Interviewer: How can a small helical protein grip strands where oily side chains lie among charged and polar ones? Our target is aspartate 1-decarboxylase 2 from Phyllobacteriaceae.

The target sequence: MRKIVAGKLHGIHVTEANLDYHGSITLDPDHCEEAGILPMEFVEIWNKNSGARISTYVILGERGSRCCILNGAAARTCQPGDQIIVCNSIYLDEAHITSLKPRIVTFDQDNNILDRLSYSVDLDPDGRYCFSILDEADEALAIPALVSGA

The starting 68-residue minibinder: GGRMTREELLREVYEEFLRYVIRESRNPEIRRLAREALAELRSGKLTVEESKAIMREFRRRVLEVLAR

The predicted pose of the binder on its target:
């Protein structure tokens, strides 16, 4: 089993910081679903403004709120308006890595979704991993030659 | 960084990916294509759609290399 990146909220804005609560991050279920992040899952958080890197678990906020709330000790590393990266991981048998399509979502200043991207991992003819990044227009053409060229 | 625009965020994601390809690909032609795409992304003020077009063209060329 290998720990593999599975989803990424890239550039989401902190909407609130609550120092007097259990250490967690509260996220909009709509955003979690877009990136494949589950409640109670541990995520890594990278604060681009402060340089802080922390790990905490996800709790769900109100659907459609576009919330991103840092709670407890995590709140000490941020303030409202900070841009962060939230990344989850899954444990995966390495034989299945080519079926994983990690999703990346980017955000405007109000935490509306701007772009949806995905990584794709394939094997080349020599059995080496090849890495692709796809946007929404690529979805209709999502048969990468990397896979077919194996 | 600080506060990033949509264009800057997208470019950050694409540059991270292209740097990974340049570092890790065993195919010199694919590494060269990735360097060209990276240079195009940095060449000026790009709209979101122009940046996506660069990445789609990069992917198309990689697929051609691998179809041989």
């Amino acid at each position: 089993m290998r720990k593999i990146v599975a989803g990424k909220l890239h550039g989401i804005h902190v909407t609130e910081a609550n120092l007097d609560y259990h250490g967690s991050i509260t996220l909009d279920p709509d955003h979690c679903e877009e990136a494949g992040i589950l409640p109670m899952e541990f995520v890594e958080i990278w604060n681009k403004n402060s340089g802080a890197r922390i790990s905490t678990y996800v709790i769900l906020g109100e659907r459609g709120s576009r919330c991103c709330i840092l709670n407890g000790a995590a709140a000490r590393t941020c303030q409202p308006g900070d841009q962060i990266i939230v990344c989850n991981s899954i444990y995966l048998d390495e034989a299945h890595i080519t079926s994983l399509k990690p999703r990346i979502v980017t955000f405007d200043q109000d935490n509306n979704i701007l772009d949806r991207l995905s990584y794709s991992v394939d094997l080349d003819p020599d059995g080496r991993y090849c890495f692709s990044i796809l946007d929404e227009a690529d979805e209709a053409l999502a048969i990468p030659a990397l896979v077919s060229g194996a | 960084g600080g506060r990033m625009t949509r264009e800057e965020l997208l470019r950050e994601v694409y540059e991270e990916f292209l740097r990974y390809v340049i570092r890790e690909s065993r195919n010199p032609e694919i590494r060269r294509l990735a360097r060209e795409a990276l240079a195009e992304l940095r060449s000026g003020k790009l709209t979101v759609e122009e940046s996506k077009a660069i990445m789609r063209e990069f992917r198309r060329r990689v697929l051609e290399v691998l179809a041989r």

Designer: It has to bury those oily groups while leaving charges a partner or access to water. Every structure and outcome here is computed rather than measured.

Interviewer: The binder's loop residue M4 makes a backbone hydrogen bond to target Q83. Is M4→Q predicted to gain affinity?

Designer: Yes, predicted affinity improves, and Q4 enters the working design, the base for each new trial. It hydrogen-bonds to target K48, so an amide probably suits this polar spot. Binder L9 also gains target T106, while E12 and V13 stop packing against target H10 and I104, respectively.

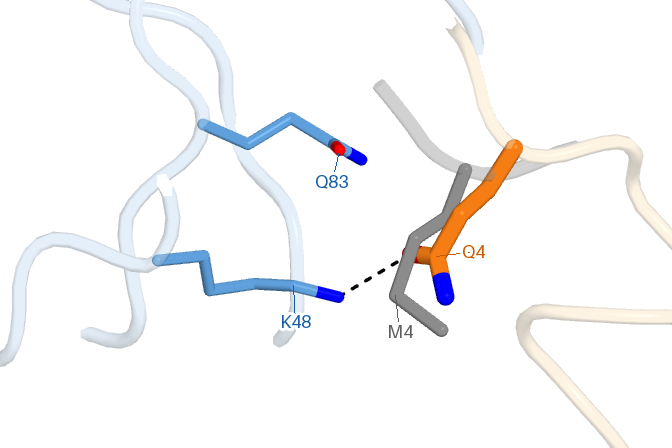
M4→Q near target K48 and Q83, with the old side chain gray, the new one orange and target residues blue. Here and below, any dashes link polar atoms that lie close in one sampled model; some don't hold up in repeat predictions, and the text doesn't count them.

Interviewer: Y14, in the binder's first helix, rests against target L117 and I133. Would Y14→L be a gain or a loss?

Designer: A large predicted loss, so Y14 stays. The variant has no reliable placement; leucine may lack the ring's reach and breadth.

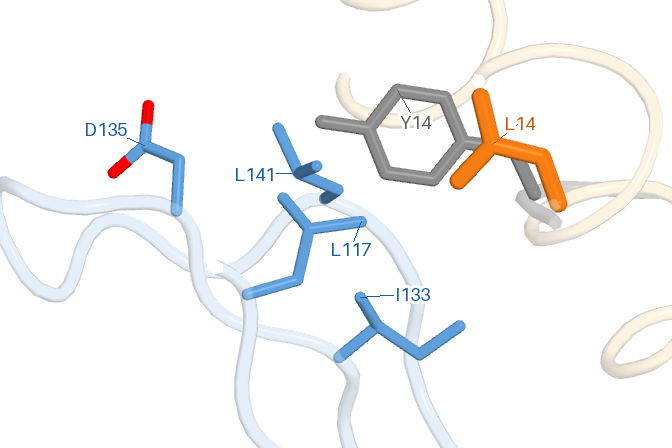
Y14→L beside target L117 and I133.

Interviewer: In the third helix, K52 pairs with target D115 and touches D135, while R59 lies against target S132 and L134. Does K52→H + R59→L tighten or loosen the modelled complex?

Designer: It loosens it greatly, and neither is kept. The docking becomes uncertain. Removing positive charges near target aspartates could be responsible, but I cannot separate the two substitutions.

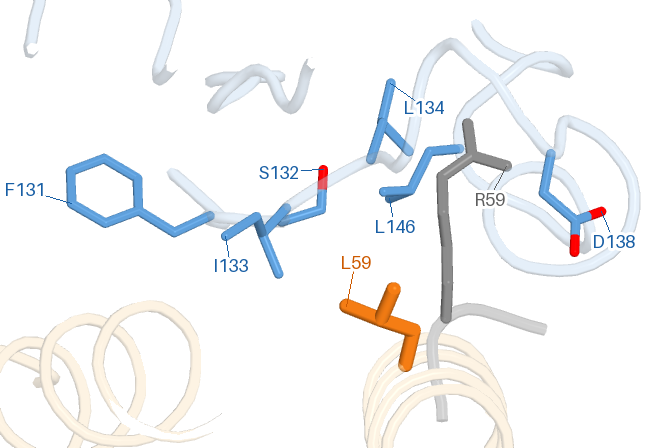
R59→L near target S132, I133 and L134.

Interviewer: F17, in the first helix, contacts target Y119, F131, S132 and I133. Does the F17→E variant bind more tightly than the working design?

Designer: No, predicted binding is far weaker, so F17 remains. No clear binding mode emerges, plausibly because burying a carboxylate in this largely hydrophobic patch is costly.

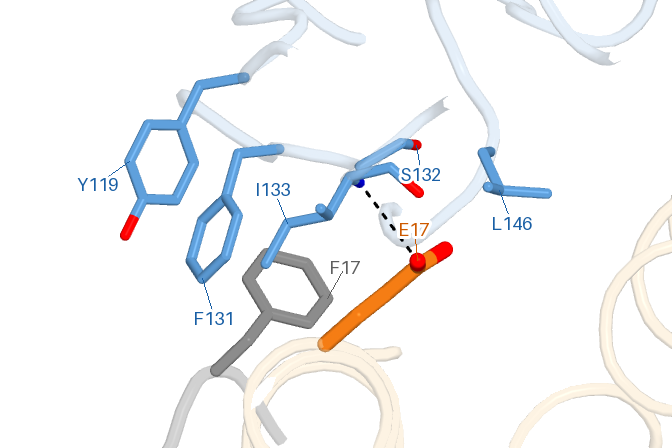
F17→E among target Y119, F131, S132 and I133.

Interviewer: The binder's loop residue G2 only grazes target Q83. Does G2→K raise affinity?

Designer: No, predicted affinity is about the same, and it is set aside. The lysine finds no lasting partner and probably remains in solvent.

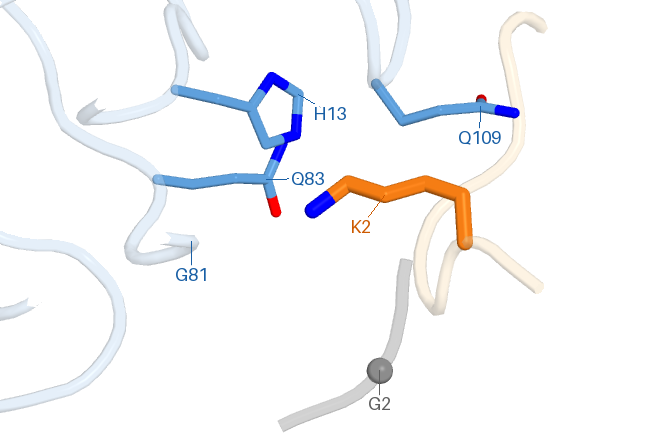
G2→K near target Q83, with the old binder overlaid on the new pose.

Interviewer: Back at binder Y14, against target L117 and I133, would Y14→A be a gain or a loss?

Designer: A heavy predicted loss, so tyrosine stays. The complex is poorly defined, and a methyl group presumably leaves most of the ring's space empty.

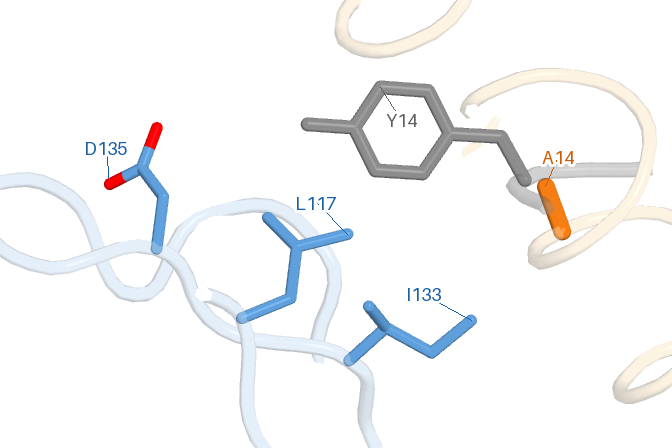
Y14→A beside target L117, I133 and D135.

Interviewer: R6, in the first helix, leans on target L114 and forms a salt bridge with D115. Does R6→I tighten or loosen the modelled complex?

Designer: It loosens it sharply, so R6 is retained. No dependable contacts emerge. Isoleucine could offer nonpolar surface, but the missing charge pair probably matters.

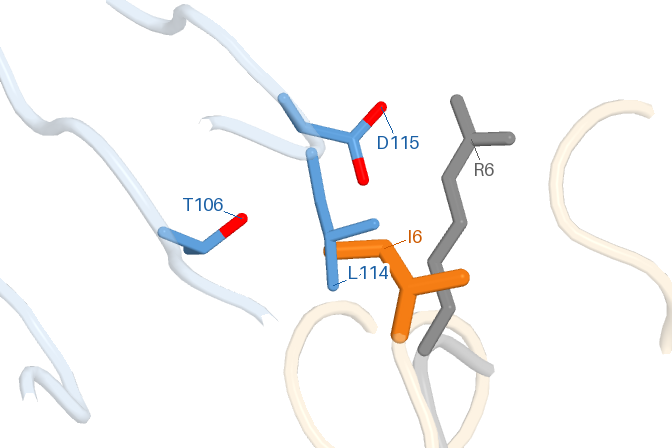
R6→I overlaid on the earlier pose, near target L114 and D115.

Interviewer: In the third helix, R56 pairs with target D135, and L66 touches target D124 and C130. Does R56→Q + L66→M bind more tightly?

Designer: No, computed binding is much weaker, and both are dropped. The binder's position is unresolved. I suspect the lost salt bridge, though the flexible methionine may contribute.

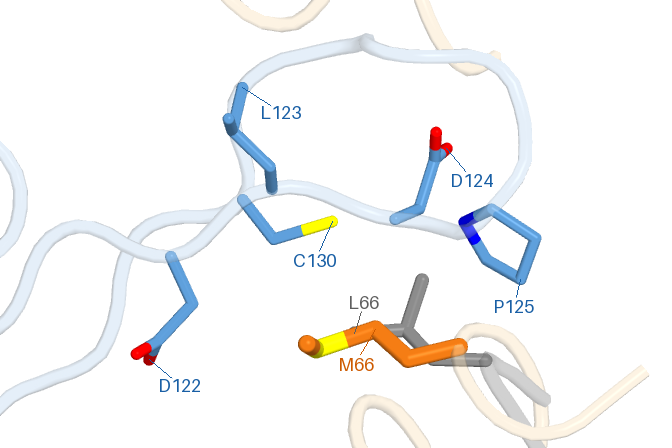
L66→M near target D122, D124 and C130.

Interviewer: First-helix L10 sits against target D115 and L117, and binder R59 against target S132 and L134. Does L10→N + R59→L improve affinity?

Designer: No, predicted affinity falls steeply, so neither carries forward. There is no trustworthy arrangement to inspect. An amide may suit target L117 poorly, but R59→L appears in another losing pair, so either could be responsible.

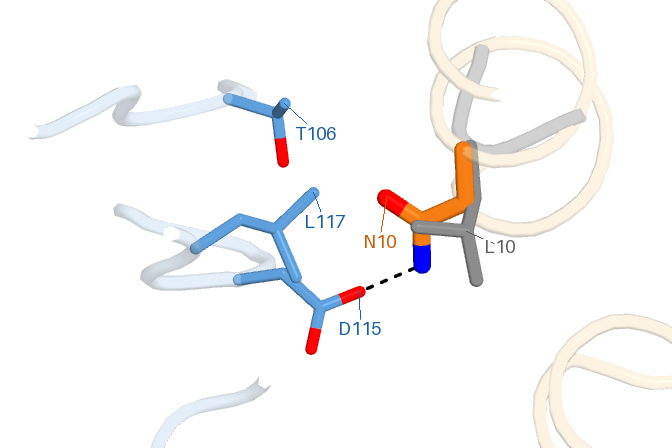
L10→N near target T106, D115 and L117.

Interviewer: Y14→H + R59→Y changes the residue covering target L117 and I133 and the one beside target S132 and L134. A gain or a loss?

Designer: A large predicted loss, leaving the working design as it is. With the geometry uncertain, I can only suggest that histidine is too small and polar, or that tyrosine cannot replace a flexible, charged arginine.

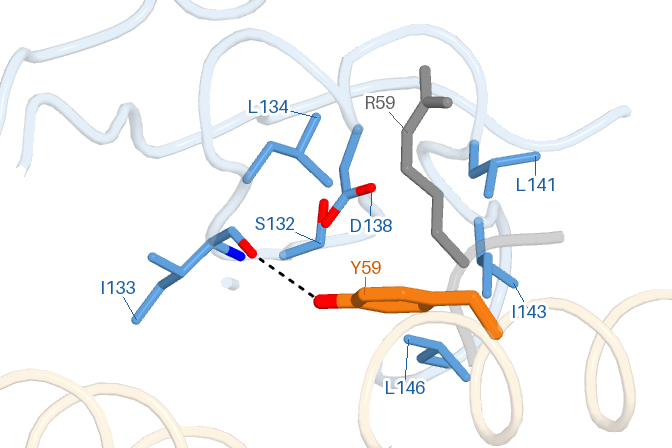
R59→Y near target S132, L134 and D138.

Interviewer: I30 in the second helix and V62 in the third both just brush target C130. Does I30→W + V62→I tighten or loosen the complex?

Designer: Neither; modelled binding is about the same, and the pair is not kept. Both now press against target C130, and W30 also reaches target D124 and Y129. These added contacts do not explain the flat result.

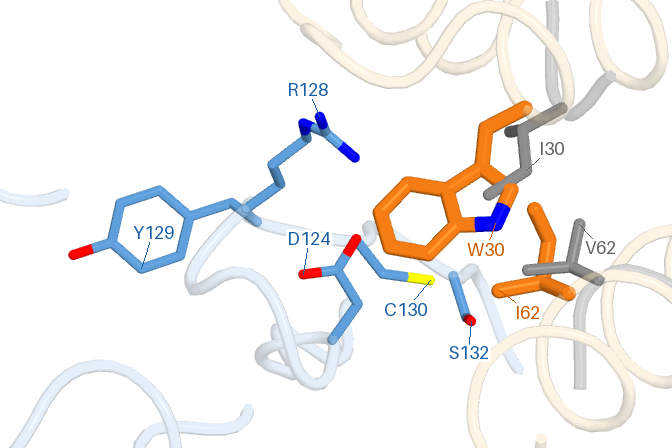
I30→W + V62→I around target D124, Y129 and C130.

Interviewer: Binder L66 touches target D124 and C130. Does the L66→I variant bind more tightly?

Designer: Yes, it is predicted to, and I66 joins the working design. It meets target D122, L123 and C130. Binder N27 gains a hydrogen bond to target D124, and binder M55 reaches target I133. Branching nearer the backbone may let this end settle differently.

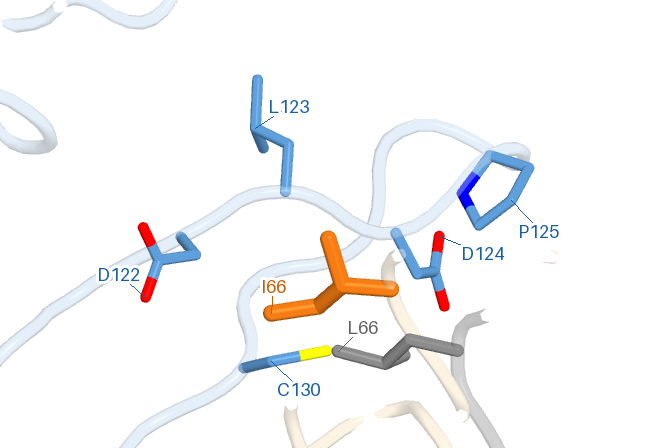
L66→I among target D122, L123, D124 and C130.

Interviewer: With I66 in place, binder Y14 still covers target L117 and I133. Does Y14→L gain affinity in this setting?

Designer: No, predicted affinity again drops greatly, so Y14 stays. The placement is again unreliable, suggesting that the change at the far end cannot compensate for losing the ring.

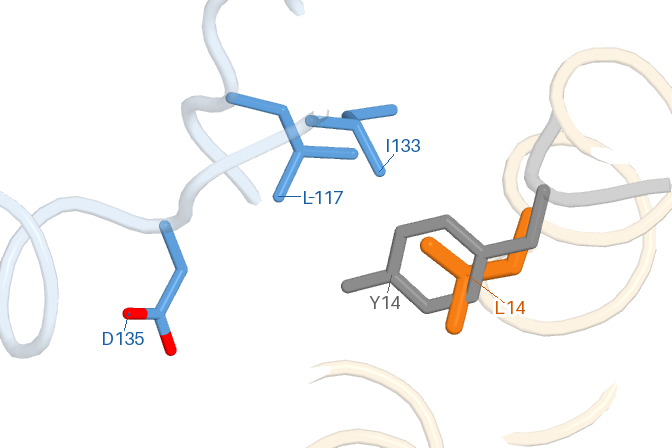
Y14→L near target L117, I133 and D135.

Interviewer: Binder F17 contacts target Y119, F131, S132 and I133, and third-helix M55 shares I133. Would F17→L + M55→Y be a gain or a loss?

Designer: A severe predicted loss, and both are discarded. No convincing fit appears. The bulky tyrosine might crowd target I133, or leucine might fit the patch badly; this trial cannot say which.

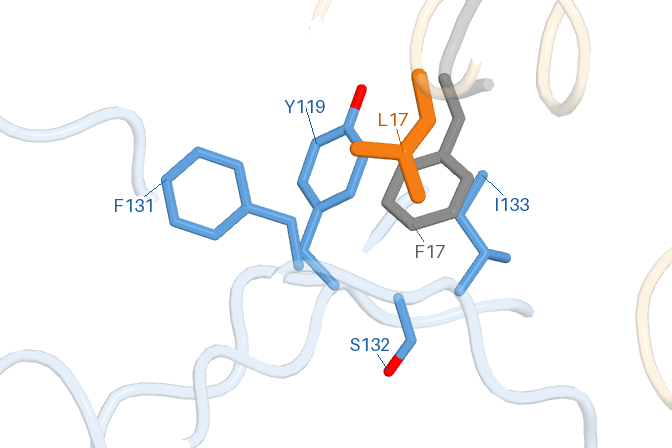
F17→L among target Y119, F131 and I133.

Interviewer: Binder R6 engages target L114 and D115, and the binder's loop residue N27 hydrogen-bonds to target D124. Does R6→Y + N27→W tighten or loosen the modelled complex?

Designer: It loosens it greatly, so neither stays. The new contacts are uncertain, but each substitution replaces an aspartate's partner with a large ring, which probably suits these acidic spots poorly.

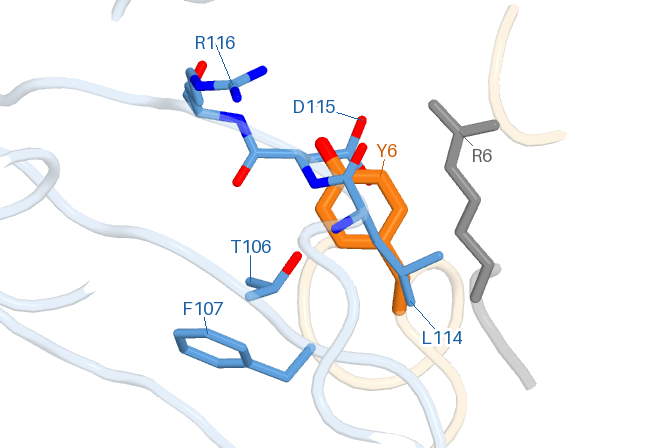
R6→Y overlaid on the earlier pose, beside target L114 and D115.

Interviewer: First-helix L9 touches target H10 and T106, while binder F17 occupies the patch around target F131. Does L9→I + F17→V bind more tightly?

Designer: Yes, predicted binding is tighter, and both carry forward. I9 keeps target T106, and V17 keeps target Y119, F131, S132 and I133. Binder R59 gains a hydrogen bond to target S120, while Q4 loses one to target Q83. Position 17 apparently can do without a ring, though neither substitution earns the credit alone.

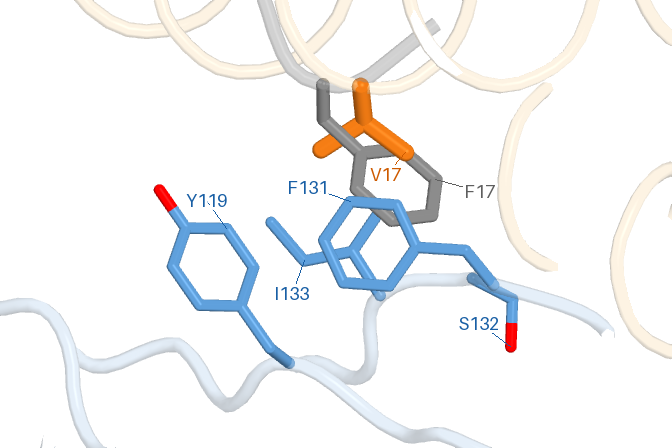
F17→V among target Y119, F131, S132 and I133.

Interviewer: First-helix V13 rests on target H10, and binder I30 now lies against target C130. Does V13→I + I30→M increase affinity?

Designer: Yes, predicted affinity improves, and both enter the working design. I13 spans target H10 and L117, and M30 keeps target C130. Binder N27 gains target R128, although E12 loses its hydrogen bond to target H10, and Y14 and R59 stop packing against target L117 and S132, respectively. Isoleucine's extra carbon may fill a gap, but methionine could matter too.

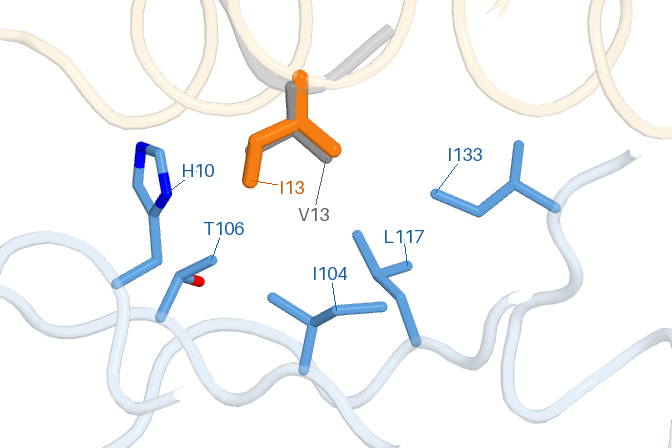
V13→I near target H10, I104 and L117.

Interviewer: Binder L10 lies against target D115 and L117. Would L10→I be a gain or a loss?

Designer: A large predicted loss, so L10 stays. I10 keeps target L117 but loses D115, and binder N27 leaves target R128. Binder E12, I13 and M55 pick up contacts with target H10, I104 and I133, respectively, so the contacts hardly explain so big a drop. Leucine's particular shape may matter.

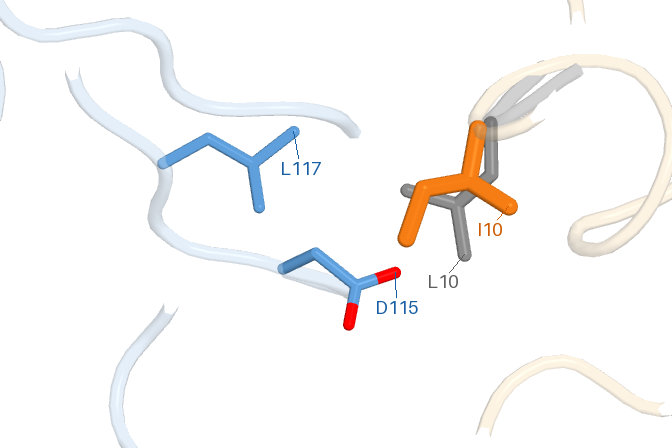
L10→I beside target D115 and L117.

Interviewer: Which design comes out best overall?

Designer: The one carrying M4→Q + L9→I + V13→I + F17→V + I30→M + L66→I. It is predicted to bind far better than the starting design, with a confidently modelled interface.

Its sequence: GGRQTREEILREIYEEVLRYVIRESRNPEMRRLAREALAELRSGKLTVEESKAIMREFRRRVLEVIAR

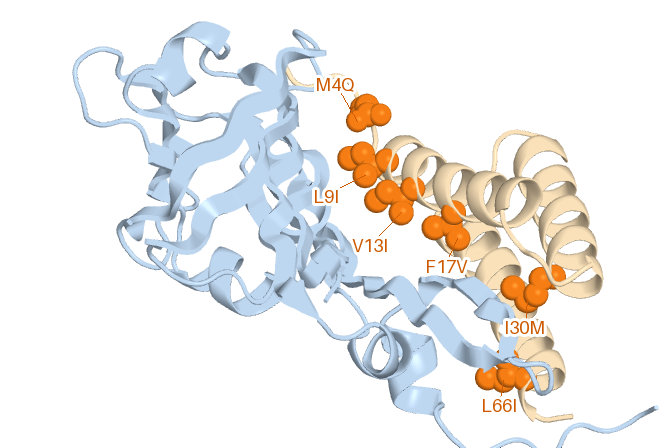
The final complex, with the target pale blue, the binder pale orange and side chains that differ from the start as orange spheres.

Interviewer: What does this target want from a binder?

Designer: The predictions favor a hydrophobic face on the first helix: L10 and I13 against target L117, Y14 against target I133, and a nonpolar residue such as V17 against target Y119 and F131. At the edges, they favor Q4 beside target K48 and I66 beside target C130.

They also favor keeping positive charges opposite the target's aspartates: binder R6 and K52 with D115, R56 with D135, and R59 with D122. Of those, only R6 is changed alone, so the others are less certain. The predictions argue against removing these charges, shrinking Y14, putting an acid at position 17, or assuming that leucine and isoleucine are interchangeable.